# A nanobody against a glutaredoxin domain

The binder covers a patch of a glutaredoxin domain-containing protein where a loop runs into a helix, bringing together two tryptophans, a proline and a pair of cysteines. Charged residues border this largely nonpolar surface, and a neighboring loop offers backbone for hydrogen bonding.

Target sequence: MKVKVYSTEWCPWCTKVKEWLKENKVKFEEKNVGEDQKAAIEMIEKTGQRGVPVTIYTDKKGKENVIIGYNVAELEKIKG

Starting nanobody (VHH): EVQLVESGGGLVQAGDSLRLSCTASGRTIDDYVMAWFRQAPGKEREFVSVIRALGGRTDYADSVRGRFSISADSAKNTVYLQMNSLKPEDTAVYYCAVTDSRYVGDVRIAGAYAHWGQGTQVTVSS

In silico complex, binder last:
């Protein structure tokens, strides 16, 4: 399972997503789109989203799934 | 949506302190980055201080660092600006503002902020 979170340092909902992932023992890679233009372009190209947070997880079959914002119901899908 | 009401401004002497309040309604301040800006007559609006209430991250303009302190009380849905050692150059209308909830970019610029209060006047006499 590979989980990537696009975020900025000041974003409150990004903090909530990262806290949820840590509490649920989900490893994740963070991409700071406010400081890393390549990460911002990557987020837009992959998801069409210009805002954060955006979470992408790759399931067991290799399919990428996109979660927009802080949405616990969607985040729960990462676990299973 | 979110409404912001500033209070606590007034006329004070140089060296005095004031505490400004910005109370939000409609949504919790934990969902936002909140900032104070100020505008003196004939000048552009300038950044003063910023807080992310969730987690307590703060930043300050160099001109106020060490004299001003920003804080948040999520239970009262209110952000405070404690202004100590006030100087005549602190005279301005002080505005409270909140970001768009999904904003990407620099939180120290006015363009980051989607909603603004009406402002509260601070006047510091010498």
């Amino acid at each position: 399972m590979k989980v990537k979170v696009y975020s900025t340092e000041w974003c409150p909902w990004c903090t909530k997503v990262k806290e949820w992932l840590k509490e649920n023992k989900v490893k994740f890679e963070e991409k700071n789109v406010g400081e890393d233009q390549k990460a911002a372009i990557e987020m837009i190209e992959k998801t069409g989203q210009r805002g954060v947070p955006v979470t992408i997880y790759t399931d067991k079959k290799g399919k990428e799934n996109v979660i927009i914002g802080y949405n616990v119901a969607e985040l729960e899908k990462i676990k299973g | 949506e979110v409404q912001l009401v500033e209070s606590g401004g007034g006329l004070v002497q140089a060296g005095d302190s004031l505490r400004l309040s910005c109370t939000a309604s409609g949504r919790t301040i934990d969902d936002y980055v909140m900032a104070w800006f100020r505008q003196a007559p004939g000048k552009e609006r300038e950044f003063v201080s910023v807080i992310r209430a969730l987690g307590g991250r703060t930043d300050y303009a160099d001109s106020v660092r060490g004299r001003f302190s920003i804080s948040a009380d999520s239970a009262k849905n209110t952000v405070y600006l404690q202004m100590n050692s006030l100087k005549p150059e602190d005279t301005a209308v002080y505005y409270c503002a909140v970001t768009d909830s999904r904003y990407v970019g620099d939180v120290r610029i006015a363009g980051a902020y989607a909603h603004w209060g009406q402002g509260t006047q601070v006047t510091v006499s010498s």

All structures and outcomes here are computed predictions, plausible but not verified by measurement. Numbering is sequential along each chain and follows no antibody scheme. Each mutant is made from the best design so far and compared with it.

## The binding loops across the cysteine pair

At the start, all three of the binder's variable loops reach the target. In CDR1, D31 meets target W13 and K16. CDR2 lies along target E9, W10 and P12, while CDR3 touches W10 and the target loop carrying G51 and V52.

The first mutant combines D to K at position 31, R to Y at position 57 and R to L at position 102. Following these substitutions, the complex shows greatly impaired predicted binding. Binder D31 and R57 originally form salt bridges with target K16 and E9, respectively, and binder R102 hydrogen bonds to target Q49 and the backbone of G51 and V52. The mutant cannot be placed reliably on the target. Lost charge pairing and hydrogen bonding may be responsible, but no one substitution can be blamed. The starting design stays.

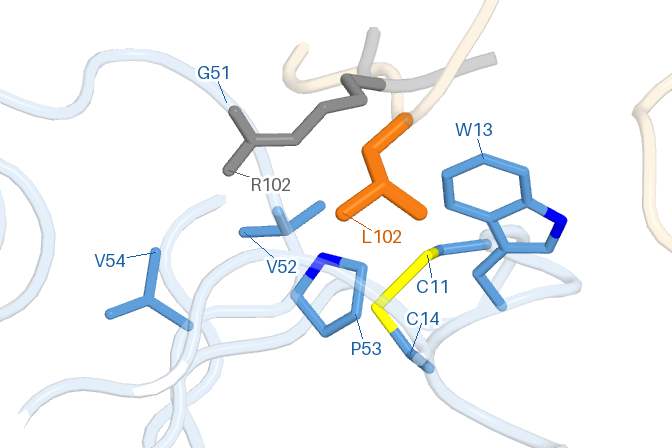
R to L at position 102, laid onto the earlier design's pose near target W13, G51 and V52, with the old side chain gray, the new one orange and target residues blue. Dashes in these pictures mark polar contacts in a single prediction; only those that persist from model to model count as bonds in the text.

Combining R to Q at position 52, G to I at position 55 and S to F at position 101 is strongly favorable for predicted binding. Binder Q52 keeps the arginine's packing against target W10 and P12 but gives up its hydrogen bond to the E9 backbone. Binder I55 also rests on W10 and P12, where glycine makes no lasting contact. Binder F101 lies against target C11, P12 and W13, whereas serine only grazes the target.

The pose shifts, so that binder R102 meets target W13 and binder R108 forms a salt bridge with target E9. Binder D31 loses its bridge to target K16, and binder L54 leaves target T15 and K16. Burying more of the tryptophan and proline rings plausibly outweighs these losses, though this mutant cannot apportion the gain. All three substitutions are carried forward.

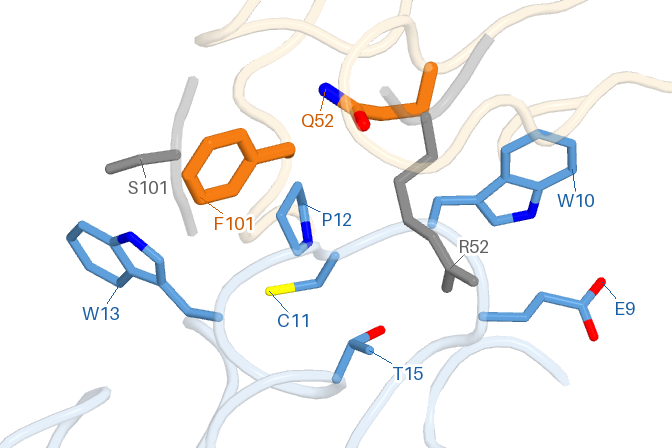
R to Q at position 52 and S to F at position 101, with target E9, W10, C11, P12 and W13.

## The tip of CDR2

The next mutant has I to G at position 55, D to N at position 106 and I to G at position 109, and is a large predicted regression from the best design so far. Glycine at 55 gives up the packing on target W10 and P12, while binder positions 106 and 109 have little or no target contact before or after. In a shifted pose, binder F101 leaves target C11 and P12, and binder V104 leaves target G51. Binder Q52 gains a hydrogen bond to the target W10 backbone and binder L54 regains target K16, but these apparently do not repay the lost nonpolar contact.

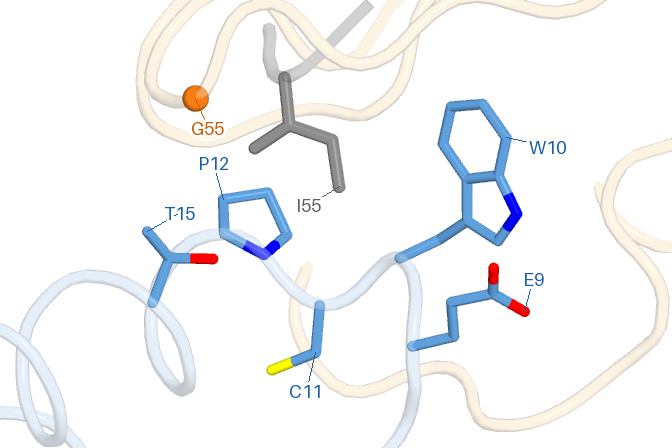
I to G at position 55, with target W10, P12 and their neighbors.

The effect of I to S at position 55 on modelled binding is strongly negative. With the isoleucine gone from target W10 and P12, the model finds no dependable arrangement for the complex. Serine is short and polar, so it probably cannot cover those rings as a branched hydrocarbon does. This single substitution shows that I55 matters in its own right, and it is retained.

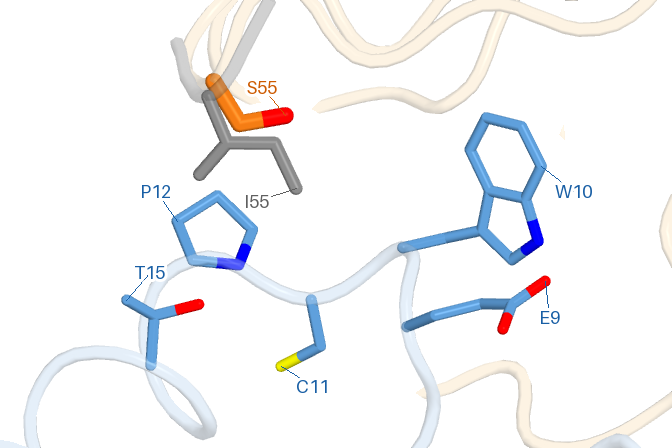
I to S at position 55, laid onto the earlier design's pose beside target W10 and P12.

## Around target E9 and W10

Following V to L at position 50, the complex is predicted to bind far less well. Binder V50 is one of several side chains surrounding target W10, and the leucine mutant has no trustworthy pose. Both residues are hydrophobic, which suggests a problem of shape: the longer leucine may crowd the space that the tryptophan occupies.

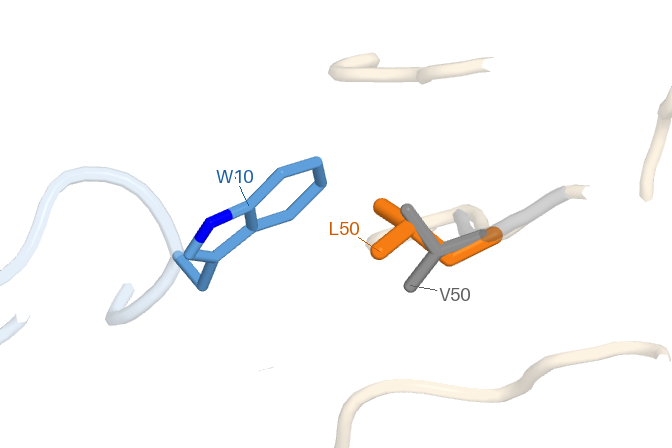
V to L at position 50, laid onto the earlier design's pose next to target W10.

V to Y at position 107 is strongly unfavorable for predicted binding. Binder V107 touches target W10 from CDR3, and with tyrosine there the binder's placement becomes uncertain. Aromatic rings can pack well against tryptophan, but they need room, and this site probably has too little. Both valines stay.

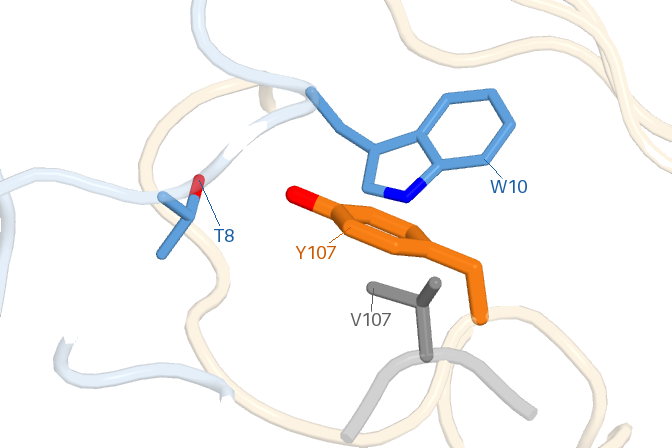
V to Y at position 107, with target T8 and W10.

R to K at position 57 marks a large computed step back from the best design so far. Like arginine, the lysine lies against target E9 and W10 and forms a salt bridge with E9, so its own contacts do not explain the result. Elsewhere, binder I55 loses target W10, and binder F101 loses target C11 and P12. Binder L54, I55 and V104 pick up target K16, T15 and T8, respectively. Arginine's flat, broad head may hold the surrounding packing in a way that charge alone cannot.

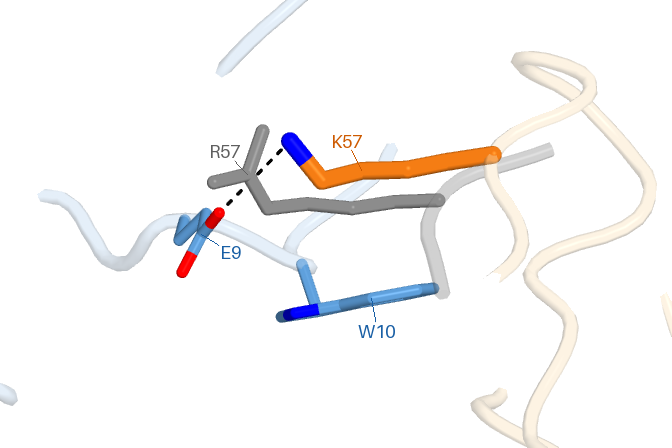
R to K at position 57, with target E9 and W10.

The joint effect of Q to V at position 52, D to L at position 59 and R to H at position 108 on predicted binding is strongly negative. Beforehand, binder Q52 touches target W10 and P12, binder D59 touches W10, and binder R108 pairs with target E9. The mutant yields no reliable structure from which to read new contacts. The substitutions cannot be separated, but the result cautions against assuming that every neighbor of a tryptophan should be hydrophobic.

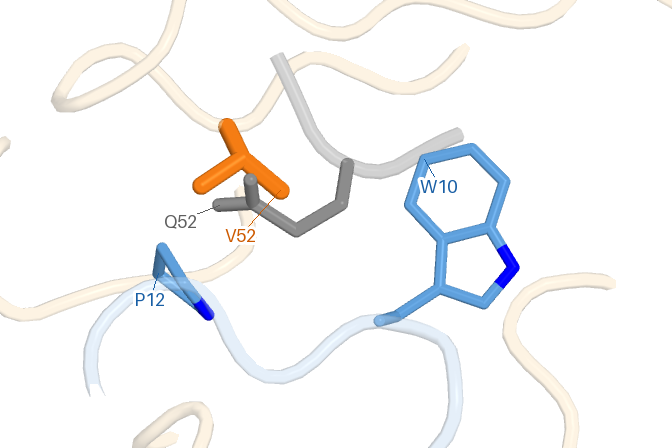
Q to V at position 52, with target W10 and P12.

## CDR2 and CDR3, from target P12 to V52

Following I to H at position 55, modelled binding is greatly impaired. Histidine keeps contact with target P12 but lies against T15 in place of W10, and binder R102 loses its packing on target W13 and V52. Bulk alone therefore seems insufficient at position 55, where a flat, polar ring does not reproduce the isoleucine's fit.

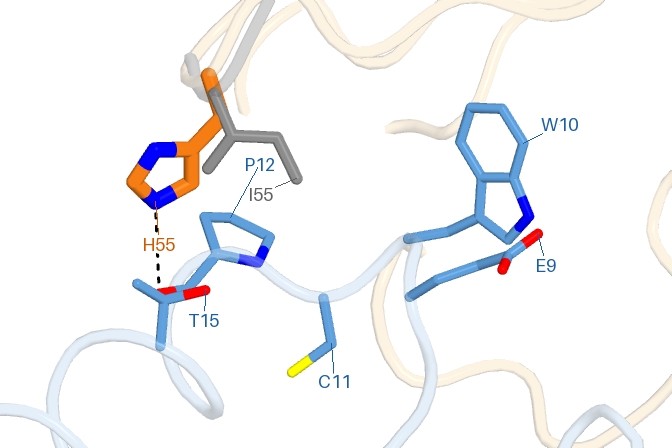
I to H at position 55, with target W10, P12 and T15.

T to V at position 99 is favorable for predicted binding. Neither residue makes a persistent contact with the target, and the salt bridge from binder R108 to target E9 disappears, so the contacts do not account for the gain. Valine has nearly the shape of threonine, with a methyl in place of the hydroxyl, and might improve packing within the binder at the base of CDR3. V99 is carried forward into the best design so far.

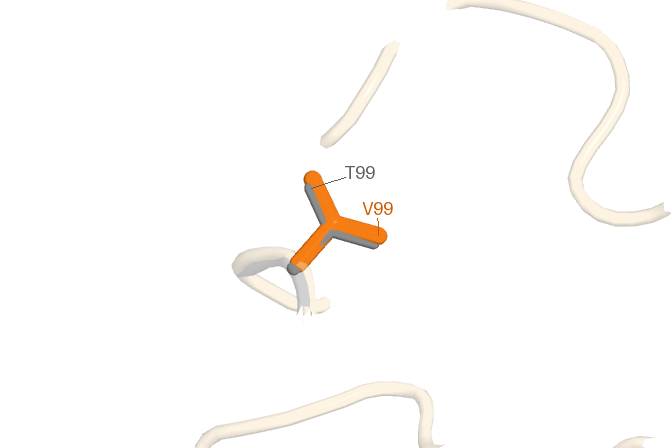
T to V at position 99, with no target residue close enough to be drawn.

A mutant with L to D at position 54, R to G at position 102 and Y to R at position 103 is predicted to fall far behind the best design so far. Binder L54 rests on target P12, which aspartate only brushes. Glycine at 102 keeps the backbone-to-backbone hydrogen bond with target V52 but loses the arginine's packing on target W13 and V52. Position 103 makes only marginal contact either way.

Binder I55 also leaves target W10 and P12, although binder V33 gains P12 and binder Q52 gains hydrogen bonds to target T15 and the C11 backbone. New hydrogen bonds again seem a poor exchange for lost packing, and none of the three substitutions is kept.

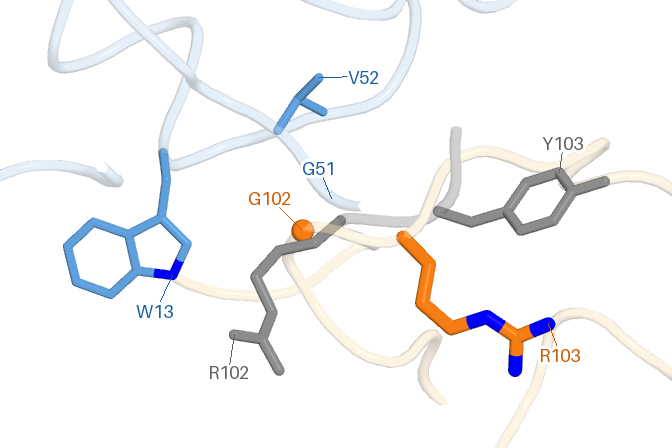
R to G at position 102 and Y to R at position 103, with target W13, G51 and V52.

## The side chains facing target P12

The combined effect of I to G at position 55, F to E at position 101 and R to P at position 108 on computed binding is strongly negative. Binder I55 and F101 together cover target W10 through W13, while binder R108 by now only skims target W10 and E35. The mutant has no well-defined pose. Lost nonpolar cover is a likely cause, and proline could also distort the CDR3 backbone.

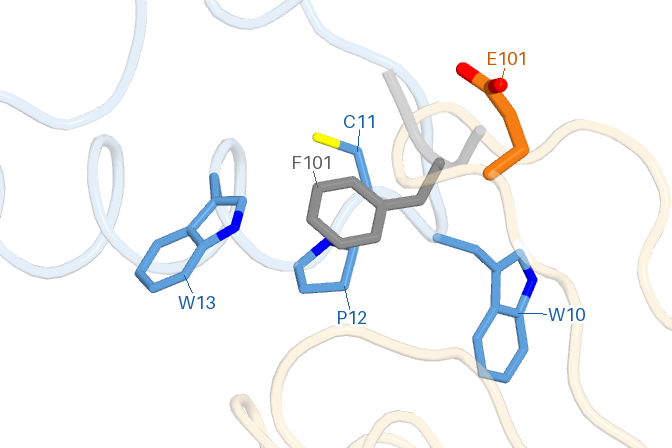
F to E at position 101, with target W10, C11, P12 and W13.

Following I to G at position 55 alone, the complex shows much poorer predicted binding. No side chain remains to reach target W10 and P12, and the model cannot settle on a placement. Although glycine is the starting residue here, restoring it is enough for a large loss without any accompanying substitution.

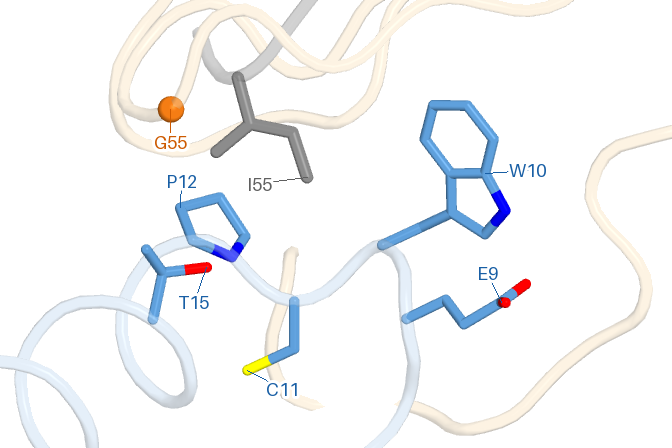
I to G at position 55, with target E9, W10, C11, P12 and T15.

F to D at position 101 is highly unfavorable for modelled binding. The phenylalanine spans target C11, P12 and W13, and no convincing pose emerges with aspartate. A small carboxylate offers little surface to this nonpolar patch and is costly to remove from water. The same reasoning would fit the earlier mutant with glutamate here.

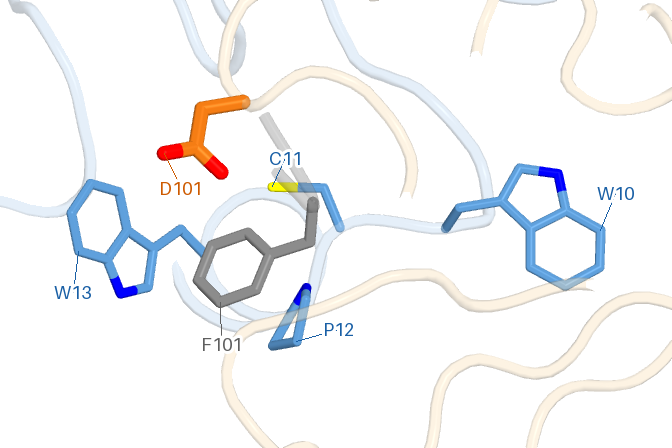
F to D at position 101, laid onto the earlier design's pose near target C11, P12 and W13.

Q to I at position 52 is a large predicted regression from the best design so far. Binder Q52 sits against target W10 and P12, whereas the isoleucine mutant cannot be positioned with confidence. Despite these nonpolar neighbors, a side chain that branches close to the backbone may fit poorly, as may the valine tried earlier.

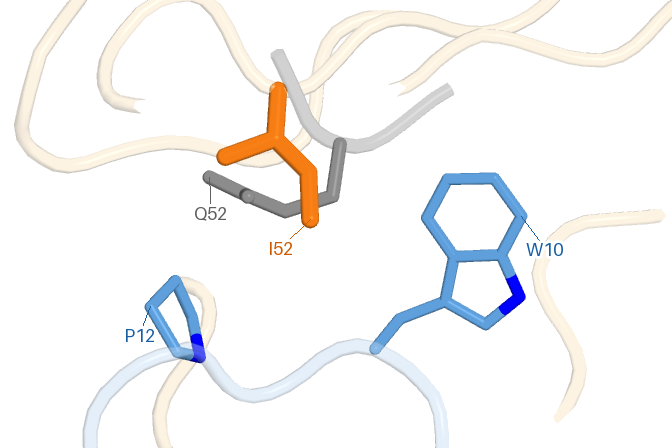
Q to I at position 52, with target W10 and P12.

The effect of Q to Y at position 52 on predicted binding is strongly negative. Replacing the glutamine beside target W10 and P12 again leaves the complex without a reliable pose. Only glutamine and arginine at this position appear in designs with defined contacts, which suggests that it suits a flexible chain with a polar end better than a rigid ring. Q52 stays.

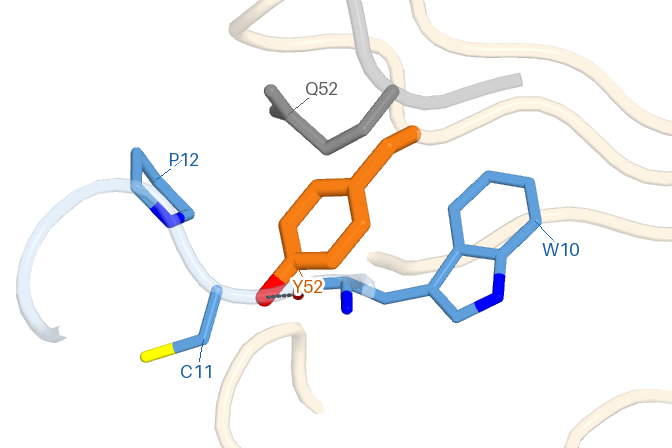
Q to Y at position 52, with target W10, C11 and P12.

## The whole interface

The best design overall carries R to Q at position 52, G to I at position 55, T to V at position 99 and S to F at position 101. It is predicted to bind far better than the starting nanobody, and its interface is modelled with confidence.

Final sequence: EVQLVESGGGLVQAGDSLRLSCTASGRTIDDYVMAWFRQAPGKEREFVSVIQALIGRTDYADSVRGRFSISADSAKNTVYLQMNSLKPEDTAVYYCAVVDFRYVGDVRIAGAYAHWGQGTQVTVSS

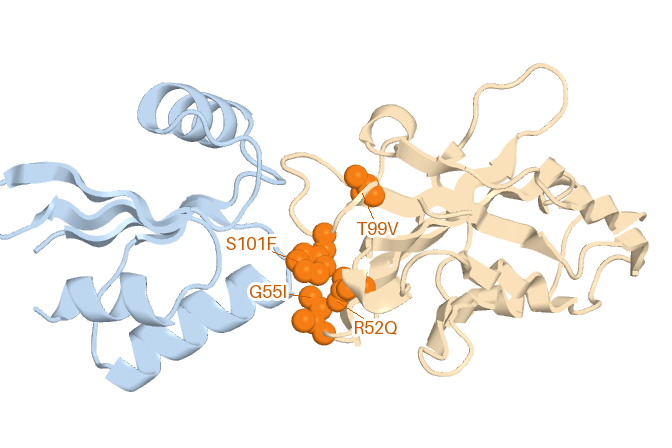
The whole final complex, with the target pale blue, the binder pale orange and the side chains that differ from the start as orange spheres.

The predictions favor close nonpolar cover of the target from W10 to W13. Isoleucine at binder position 55 spans W10 and P12, phenylalanine at 101 covers C11, P12 and W13, and leucine at 54 adds contact with P12. Around target W10, they favor compact valines at binder positions 50 and 107, glutamine at 52, and arginine at 57, which also pairs with target E9. Binder V33 and D59 complete that surround.

On the neighboring surface, binder R102 combines side-chain packing with a backbone hydrogen bond to target V52, and binder V104 meets target V33, A40, M43 and G51. Away from the contact surface, valine is preferred to threonine at binder position 99.

In the binder, the predictions argue against small or polar residues at 55, negative charge at 101, larger side chains at 50 and 107, isoleucine or tyrosine at 52, and lysine at 57. Near target W10, preserving charge or hydrophobicity appears insufficient unless the shape also fits.